# Design review: a nanobody against a SmpA / OmlA family protein

The surface under review belongs to the SmpA / OmlA family protein of Cesiribacter andamanensis, and the sequence shown may be a single domain of it. The nanobody covers a loop bearing a methionine and a phenylalanine, parts of neighbouring strands and a turn, and the C-terminal stretch of the chain. Structures and outcomes are all computed: a prediction of the complex, not an assay, settles each ranking.

Target sequence: MSMRLLPILMLLLTGCSAEQDIQAWGRQYRQQQDYQSLKQVVARFPAGADTAYLSRLLGDPINMGFDYHYLVDSTGPDGCPVGAVFHISPEGTIDHWWLDQICE

Starting nanobody: QVQLVESGGGLVQPGGRLRLSCAASGFTLPISSMQWYRQSPGTERELVAAIDFSTDSTDYGDSVKGRFTISRDNAKTTVYLEMNSLKPEDTATYYCSASQRNRYYWGRGTQVTVSS

Computed backbone of the complex, before any changes:
């Protein structure tokens, strides 16, 4: 195998690794509901994804109508639960998302 | 002080109608959306209806689609739930909720009872 094939293979693995990484982090979140896995999913979340993709990735949300919430077992500086918020556009796509404490 | 006050609950016969109101006050930052939830004893809280304040888009729980309508009065930051064709299964405490980015507020609820 020539050395020129290694750069092409690395590019393909980089693309596959990025998609594989979010799926692996999503699986970990579904099993453990931990902060680290959720943080990694939020950081890698693809633009244009819909609610079906999100639910397959992270499981059943807390449904707040136009926001889906996913909590972790930690609290923020104000004592509020920590979680991710995924905002749903009128077209059913996720247009904004962030990880923060969620205070009630 | 932020406040959500529900009103308009009561006792009604099957097939009847009610209009719930939720008056929001004390908010200094824009509200993103408001929602109605309901809960019966021994059950989990269920989303009934939601309205997005930026687009006026609405969403409904499957069990109430076509019977319930959420709307708002922009001038007073009040949302309404028009409830038509009420069924005994709609009996619950109805809660108003308001969403801002990472903070959510809840009212104390209003009772709706649908019974012959």
């Amino acid at each position: 195998m020539s050395m020129r094939l290694l750069p092409i293979l690395m590019l393909l693995l980089t693309g596959c690794s990025a998609e594989q990484d979010i799926q692996a982090w999503g699986r970990q979140y579904r099993q453990q509901q931990d902060y680290q896995s959720l943080k990694q999913v939020v950081a890698r979340f693809p633009a244009g994804a819909d609610t079906a993709y999100l639910s397959r990735l992270l499981g059943d949300p807390i449904n707040m109508g136009f926001d889906y919430h996913y909590l972790v077992d930690s609290t923020g500086p104000d004592g509020c639960p920590v979680g991710a918020v995924f905002h749903i556009s009128p077209e059913g796509t996720i247009d904004h998302w962030w990880l923060d404490q969620i205070c009630e | 002080q932020v406040q959500l006050v529900e009103s308009g609950g009561g006792l009604v016969q099957p097939g009847g109608r009610l209009r719930l109101s939720c008056a929001a006050s004390g908010f200094t930052l824009p509200i993103s959306s408001m929602q109605w939830y309901r809960q019966s004893p021994g059950t989990e809280r269920e989303l009934v209806a939601a309205i997005d304040f930026s687009t006026d888009s609405t969403d409904y729980g499957d069990s109430v689609k076509g019977r319930f309508t959420i709307s708002r009065d922009n001038a007073k930051t009040t949302v309404y739930l028009e409830m038509n064709s009420l069924k005994p299964e709609d009996t619950a405490t109805y809660y108003c909720s308001a969403s801002q980015r990472n903070r959510y507020y809840w009212g104390r609820g209003t009772q709706v009872t649908v019974s012959s």

Numbering runs sequentially along each chain and follows no antibody scheme. At the start, the binder's CDR2 lies against target F66 and P90, while its CDR3 runs beside target D100 to C103 and reaches W98, M64 and H69. From the binder's framework, Y37 meets target N63 and M64, and W106 meets target E104. Each step is made from, and compared with, the best design so far, called the parent.

## The CDR2 face

Step 1 makes the substitution D59W in CDR2, which is predicted to be tolerated, with no clear gain. The aspartate only grazes target G65 and F66, and the much larger tryptophan still only grazes F66. Elsewhere, binder Y37 loses its packing on target M64, and binder W106 lets go of target E104. The parent keeps D59.

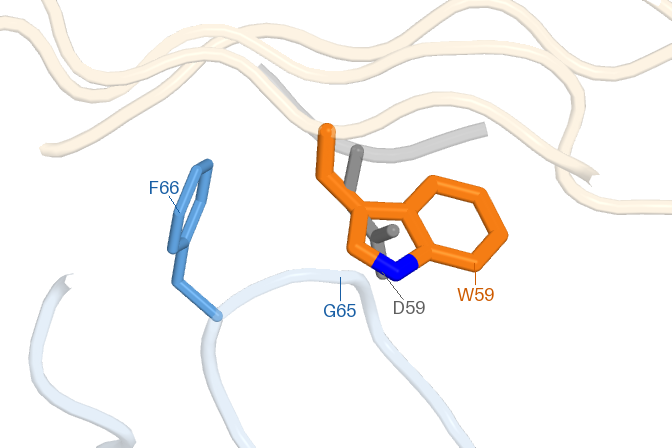
D59W beside target G65 and F66, with the old side chain in gray, the new one in orange and target residues in blue. Each close-up shows one of several predicted models, with close polar atoms joined by dashes; the discussion ignores those that don't recur across predictions.

In step 2, S57N ranks about level with the parent and is not carried forward. This CDR2 serine rests against target F66 and P90, whereas asparagine keeps only F66. The contact between this side chain and the proline seems to matter little.

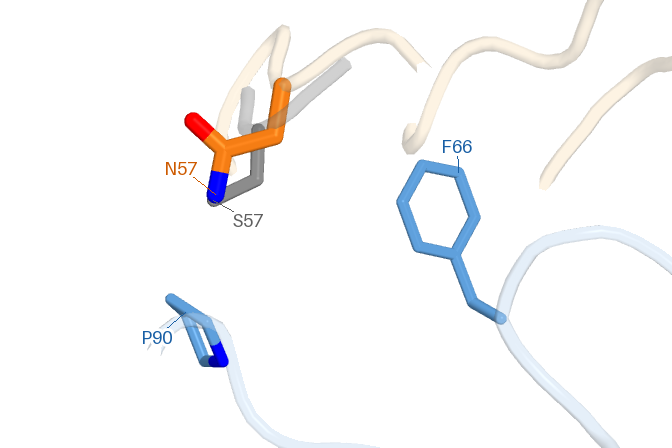
S57N with target F66 and P90.

## CDR3 along the target's C-terminal stretch

Step 3, R101Q in CDR3, gives a poorer predicted binder. The arginine lies against target W98, a pairing that can offer both a broad contact surface and attraction between a cation and an aromatic ring. The glutamine variant cannot be placed reliably on the target, so it is only an inference that the shorter, neutral side chain covers the ring less well.

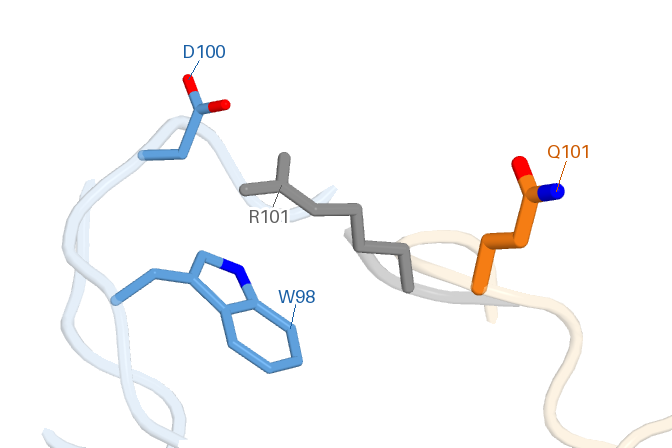
R101Q with target W98 and D100.

With Y104R in step 4, the modelled interface deteriorates. The parent's CDR3 tyrosine sits against target M64, H69 and I102, hydrogen-bonds to D67 and H69, and pairs its backbone with that of target C103. No dependable pose emerges for the variant. A charged group may be unwelcome beside this partly nonpolar patch.

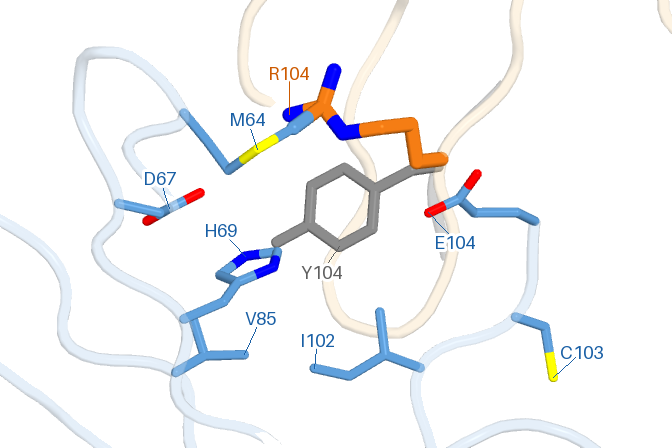
Y104R among target M64, D67, H69, I102 and C103.

Step 5 introduces N102E, also in CDR3, and it ranks worse. The asparagine hydrogen-bonds to target D100 and to the backbone of target Q101, while its own backbone bonds to that of target C103. The variant's placement is uncertain, but glutamate has no side-chain donor and would bring a negative charge close to D100, either of which could explain the drop.

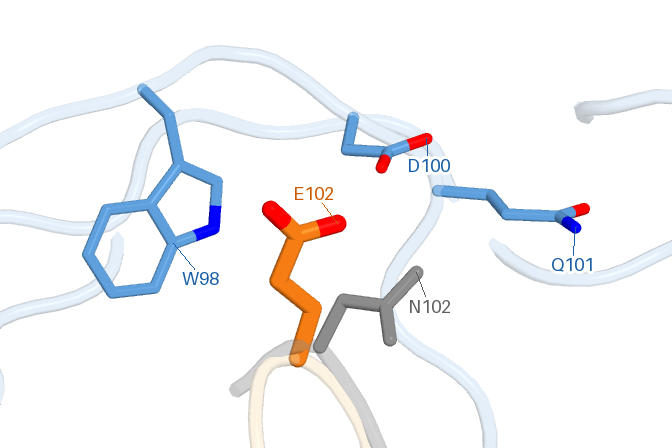
N102E laid onto the parent's pose, with target W98, D100 and Q101.

R101S, in step 6, is predicted to be damaging. The parent's contact with target W98 gives way to a complex too uncertain to read. Serine has little surface to lay on an indole ring, so this result and R101Q both suggest that the position needs a large side chain. The starting design remains the parent.

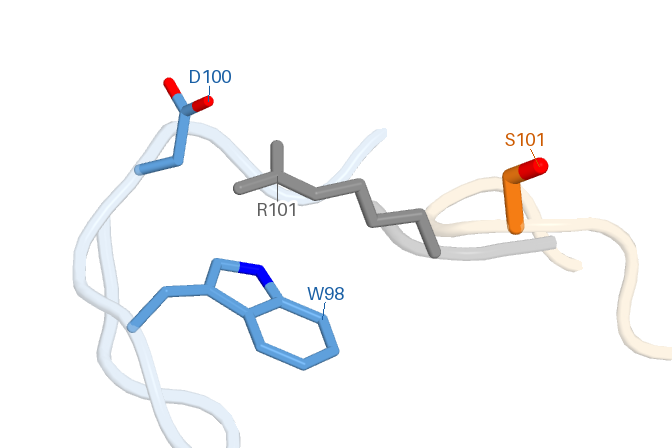
R101S with target W98 and D100.

## Around target F66 and W98

Step 7 makes A50V in CDR2, and the variant ranks worse. The alanine's methyl group sits against target F66, and with valine the binder finds no trustworthy pose. Extra hydrophobic bulk helps only where there is room for it, and a branched side chain may crowd the ring here.

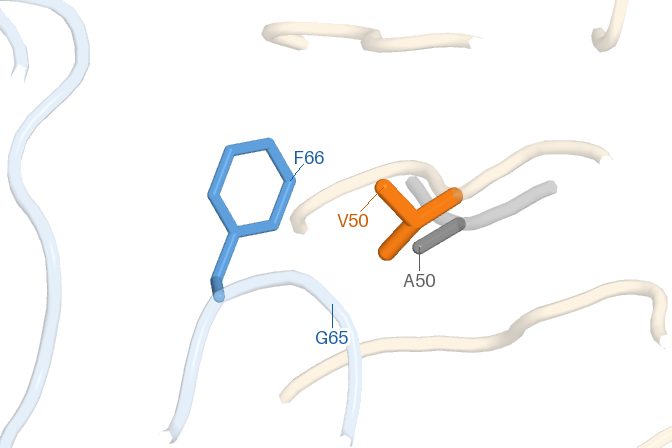
A50V with target G65 and F66.

In step 8, R101Y is predicted to be tolerated, ranking about the same as the parent, which keeps its arginine. Tyrosine preserves the packing on target W98 and adds a hydrogen bond to target D100, while binder N102 loses its own bond to that residue. A positive charge therefore appears dispensable. What tyrosine shares with arginine is long reach and a broad, flat group that can rest on a ring.

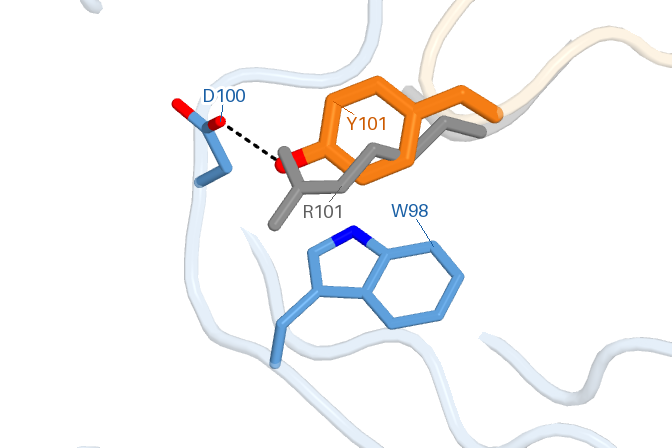
R101Y with target W98 and D100.

Step 9, D52E in CDR2, gives a better predicted binder. Both acids lie against target F66, but glutamate also hydrogen-bonds to target H87. Its extra methylene probably brings the carboxylate within reach of the histidine, with no change in charge. The gain comes even though binder W106 loses its hydrogen bond and packing with target E104. D52E is carried forward in the new parent.

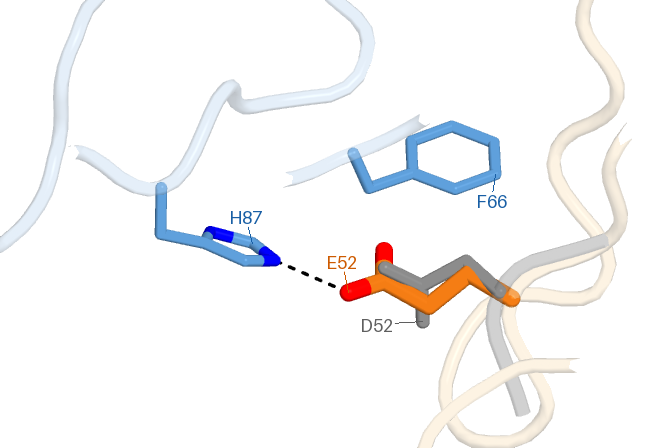
D52E with target F66 and H87.

## Across the CDR3 and CDR2 contacts

Step 10 makes Y104E, and the modelled interface deteriorates sharply. The tyrosine's contacts with target M64, D67, H69, I102 and C103 have no readable counterpart, because the variant is not placed with confidence. Both charges have now fared poorly here, which suggests a cost for burying a charge against this patch. Glutamate may also be repelled by target D67.

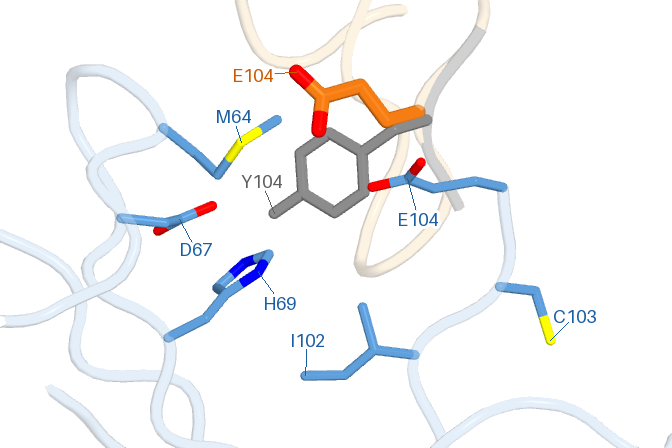
Y104E laid onto the parent's pose, with target M64, D67, H69, I102 and C103.

Y104W, in step 11, leaves the ranking essentially unchanged and is not adopted. Tryptophan retains the packing on target M64 and H69 and the backbone bond to C103. It gives up the contact with target I102 and the hydrogen bonds to D67 and H69. Those polar bonds thus seem less important than nonpolar contact and backbone pairing.

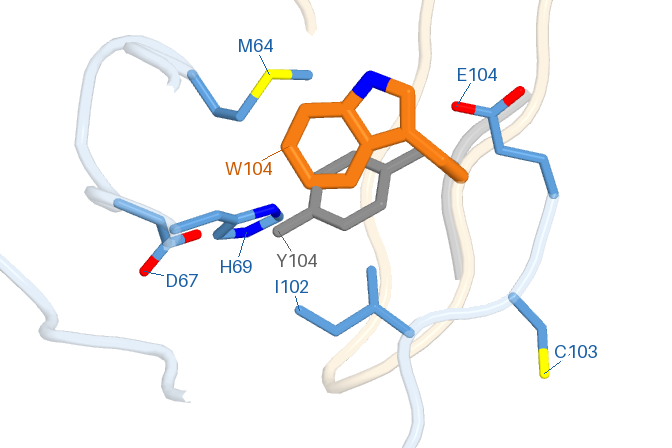
Y104W among target M64, D67, H69, I102 and C103.

In step 12, A50T produces a far poorer predicted binder. Alanine's contact with target F66 is again replaced by an unreliable pose. Threonine and valine both branch at the beta carbon, consistent with a space that fits little more than a methyl group. A hydroxyl against the ring could add a penalty, though the two substitutions are made in different parents.

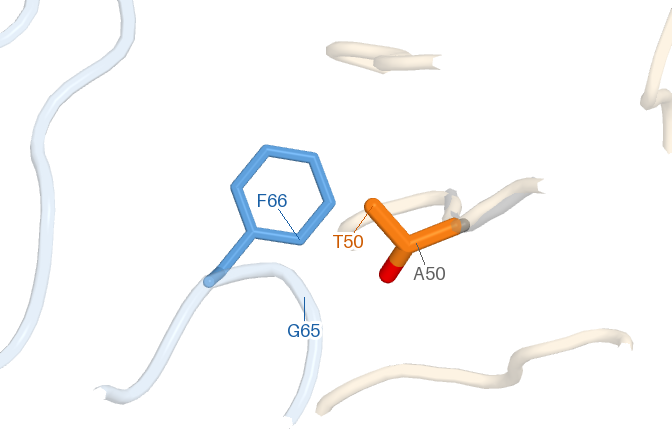
A50T laid onto the parent's pose, with target G65 and F66.

Step 13 is N102S, which ranks alongside the parent. In this parent, the asparagine hydrogen-bonds to target W98, D100 and the backbone of Q101. Serine keeps the bond to W98 and the backbone pairing with target C103 but loses the others. A small, neutral hydrogen-bonding side chain appears sufficient, and the parent retains N102.

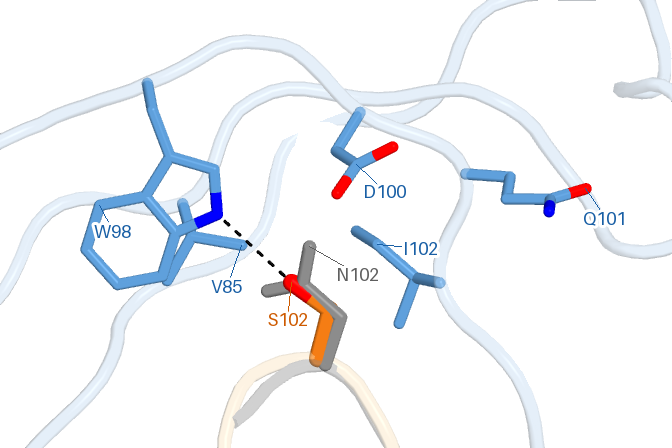
N102S with target W98, D100, Q101 and I102.

Step 14 combines S57R+R103H, in CDR2 and CDR3, and the modelled interface improves. Binder R57 keeps the serine's contacts with target F66 and P90 and adds hydrogen bonds to the backbone of target I88 and S89. A long side chain tipped with donors is well suited to reaching exposed carbonyls. Binder H103 rests on target C103, as the arginine does in the parent, and also touches target E104.

Elsewhere, binder W106 regains its packing on target E104, binder T55 leaves target P90, and binder Y104 loses its bond to target D67. The new bonds from R57 are a plausible source of the gain, but neither substitution is tested alone, so the credit belongs to the pair. Both enter the parent.

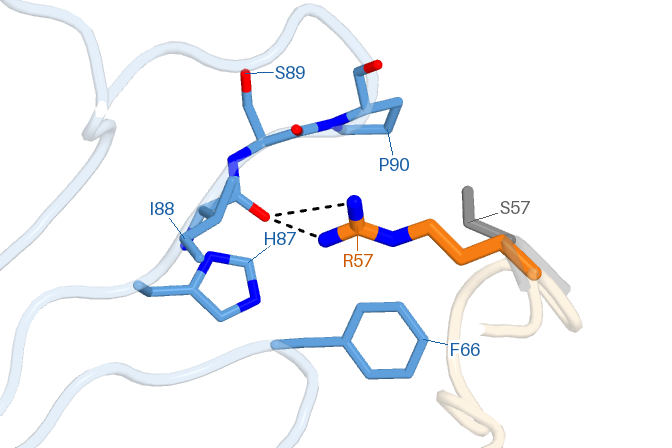
S57R with target F66, H87, I88, S89 and P90.

Step 15, Y104V, yields a far better predicted binder. By this point the tyrosine makes no side-chain hydrogen bonds to the target, and only lies against M64 and H69 while pairing with the backbone of C103. Valine keeps target M64 and the backbone pairing but drops H69, and binder Q35 in CDR1 now also meets M64.

These small changes in contact do not fully explain so large a gain. Valine favors an extended backbone, which may steady the pairing with C103, and its compact shape may let the surfaces settle closer. Like tyrosine and tryptophan, it offers an uncharged, hydrophobic surface. Y104V is carried forward.

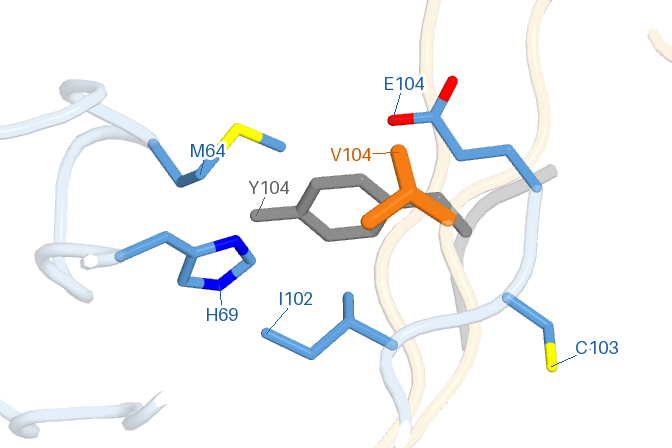
Y104V among target M64, H69, I102 and C103.

In step 16, N102V ranks far worse. The asparagine hydrogen-bonds to target W98 and D100 and pairs with the backbone of C103. Valine nestles against target G83, V85, D100 and I102 but makes none of those bonds. Since the tolerated serine keeps the bonds to W98 and C103, the likely lesson is that added packing cannot replace hydrogen bonding here. N102 stays.

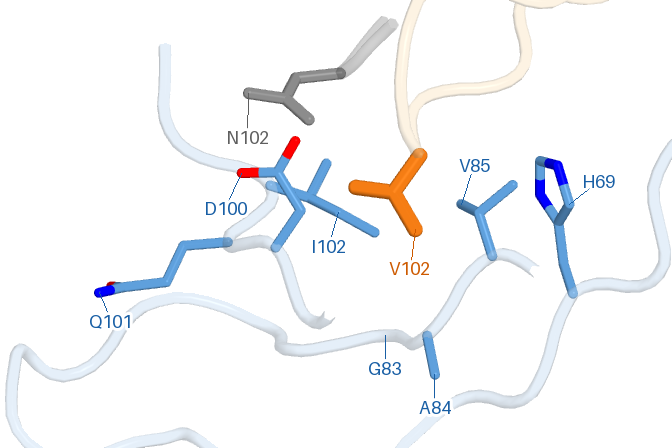
N102V with target G83, V85, D100 and I102.

## CDR1 and the neighbouring loops

Step 17 pairs Q35L+E52L, in CDR1 and CDR2, and is predicted to be severely damaging. In the parent, binder Q35 touches target M64, while binder E52 lies on target F66 and bonds to H87. The double variant has no reliable placement. Leucine cannot make the bond to H87, which may contribute, but the effects of the two substitutions cannot be separated. Neither is kept.

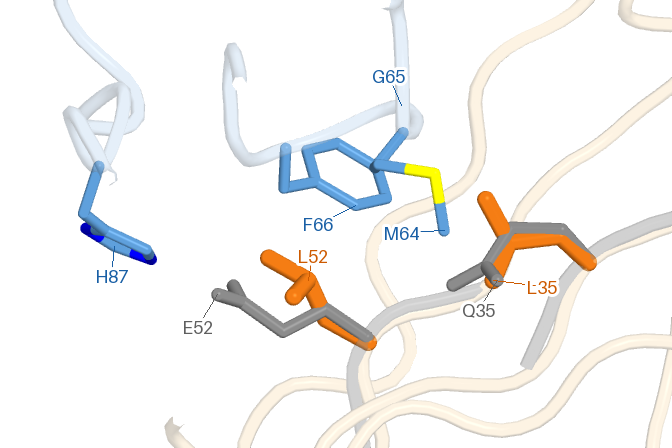
Q35L+E52L laid onto the parent's pose, with target M64, G65, F66 and H87.

With T58P+R101E in step 18, the design is a much poorer predicted binder. Binder position 58, in CDR2, only brushes target F66 as either threonine or proline. At binder position 101, the packing on target W98 disappears and glutamate finds no lasting contact. That loss fits the earlier results at this position, although proline could also disturb the CDR2 backbone. The parent is unchanged.

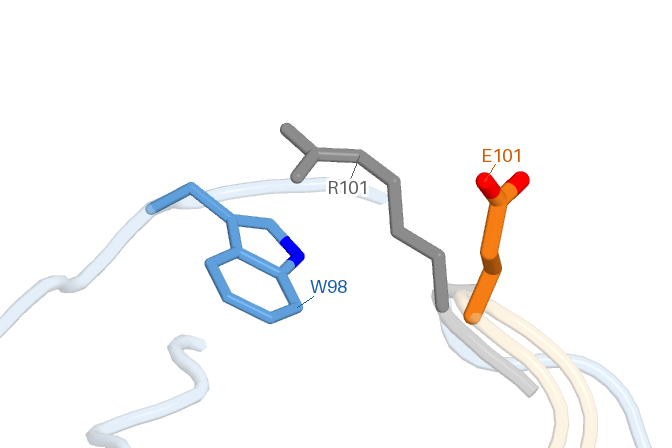
R101E with target W98.

Step 19 makes S33T in CDR1, and the modelled interface holds about steady. Serine skims target M64, and threonine skims both M64 and F66, while binder R57 loses its packing on target S89. The added methyl group seems too peripheral to matter, and the parent keeps S33.

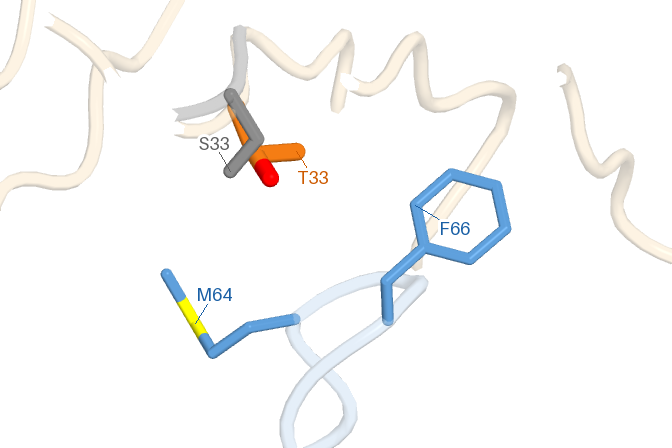
S33T with target M64 and F66.

## The interface as a whole

The best design is the one from step 15, carrying D52E+S57R+R103H+Y104V. It ranks far better than the starting nanobody, and its interface is predicted with confidence.

Final nanobody: QVQLVESGGGLVQPGGRLRLSCAASGFTLPISSMQWYRQSPGTERELVAAIEFSTDRTDYGDSVKGRFTISRDNAKTTVYLEMNSLKPEDTATYYCSASQRNHVYWGRGTQVTVSS

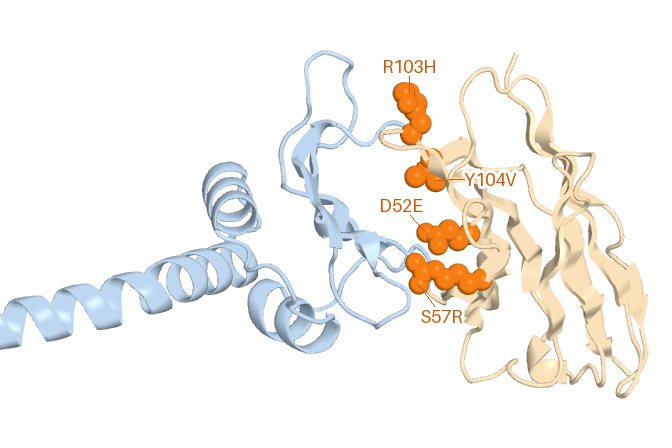
The whole final complex, with the target in pale blue, the binder in pale orange and the side chains that differ from the start as orange spheres.

The predictions favor a CDR3 whose backbone pairs with target C103 through binder positions 102 and 104. Position 104 does best with compact, hydrophobic valine against target M64; aromatic residues are workable, and charge of either sign is best avoided. Position 102 wants a small, neutral hydrogen-bonding residue such as asparagine or serine, and fares poorly with glutamate or valine. Position 101 wants a large, flat-ended side chain on target W98, which arginine and tyrosine supply and glutamine and serine apparently do not.

In CDR2, the predictions favor a close fit around target F66, with alanine at position 50 and no beta branching there, and with glutamate at 52 to reach target H87. Binder R57, bonding to the backbone of target I88 and S89, is favored together with binder H103. Binder Q35 on target M64 and binder Y37 on the backbone of target N63 complete the modelled interface, though neither is varied alone. The substitutions tried at binder positions 33 and 59 make little difference, while Q35L+E52L and T58P+R101E are combinations to avoid.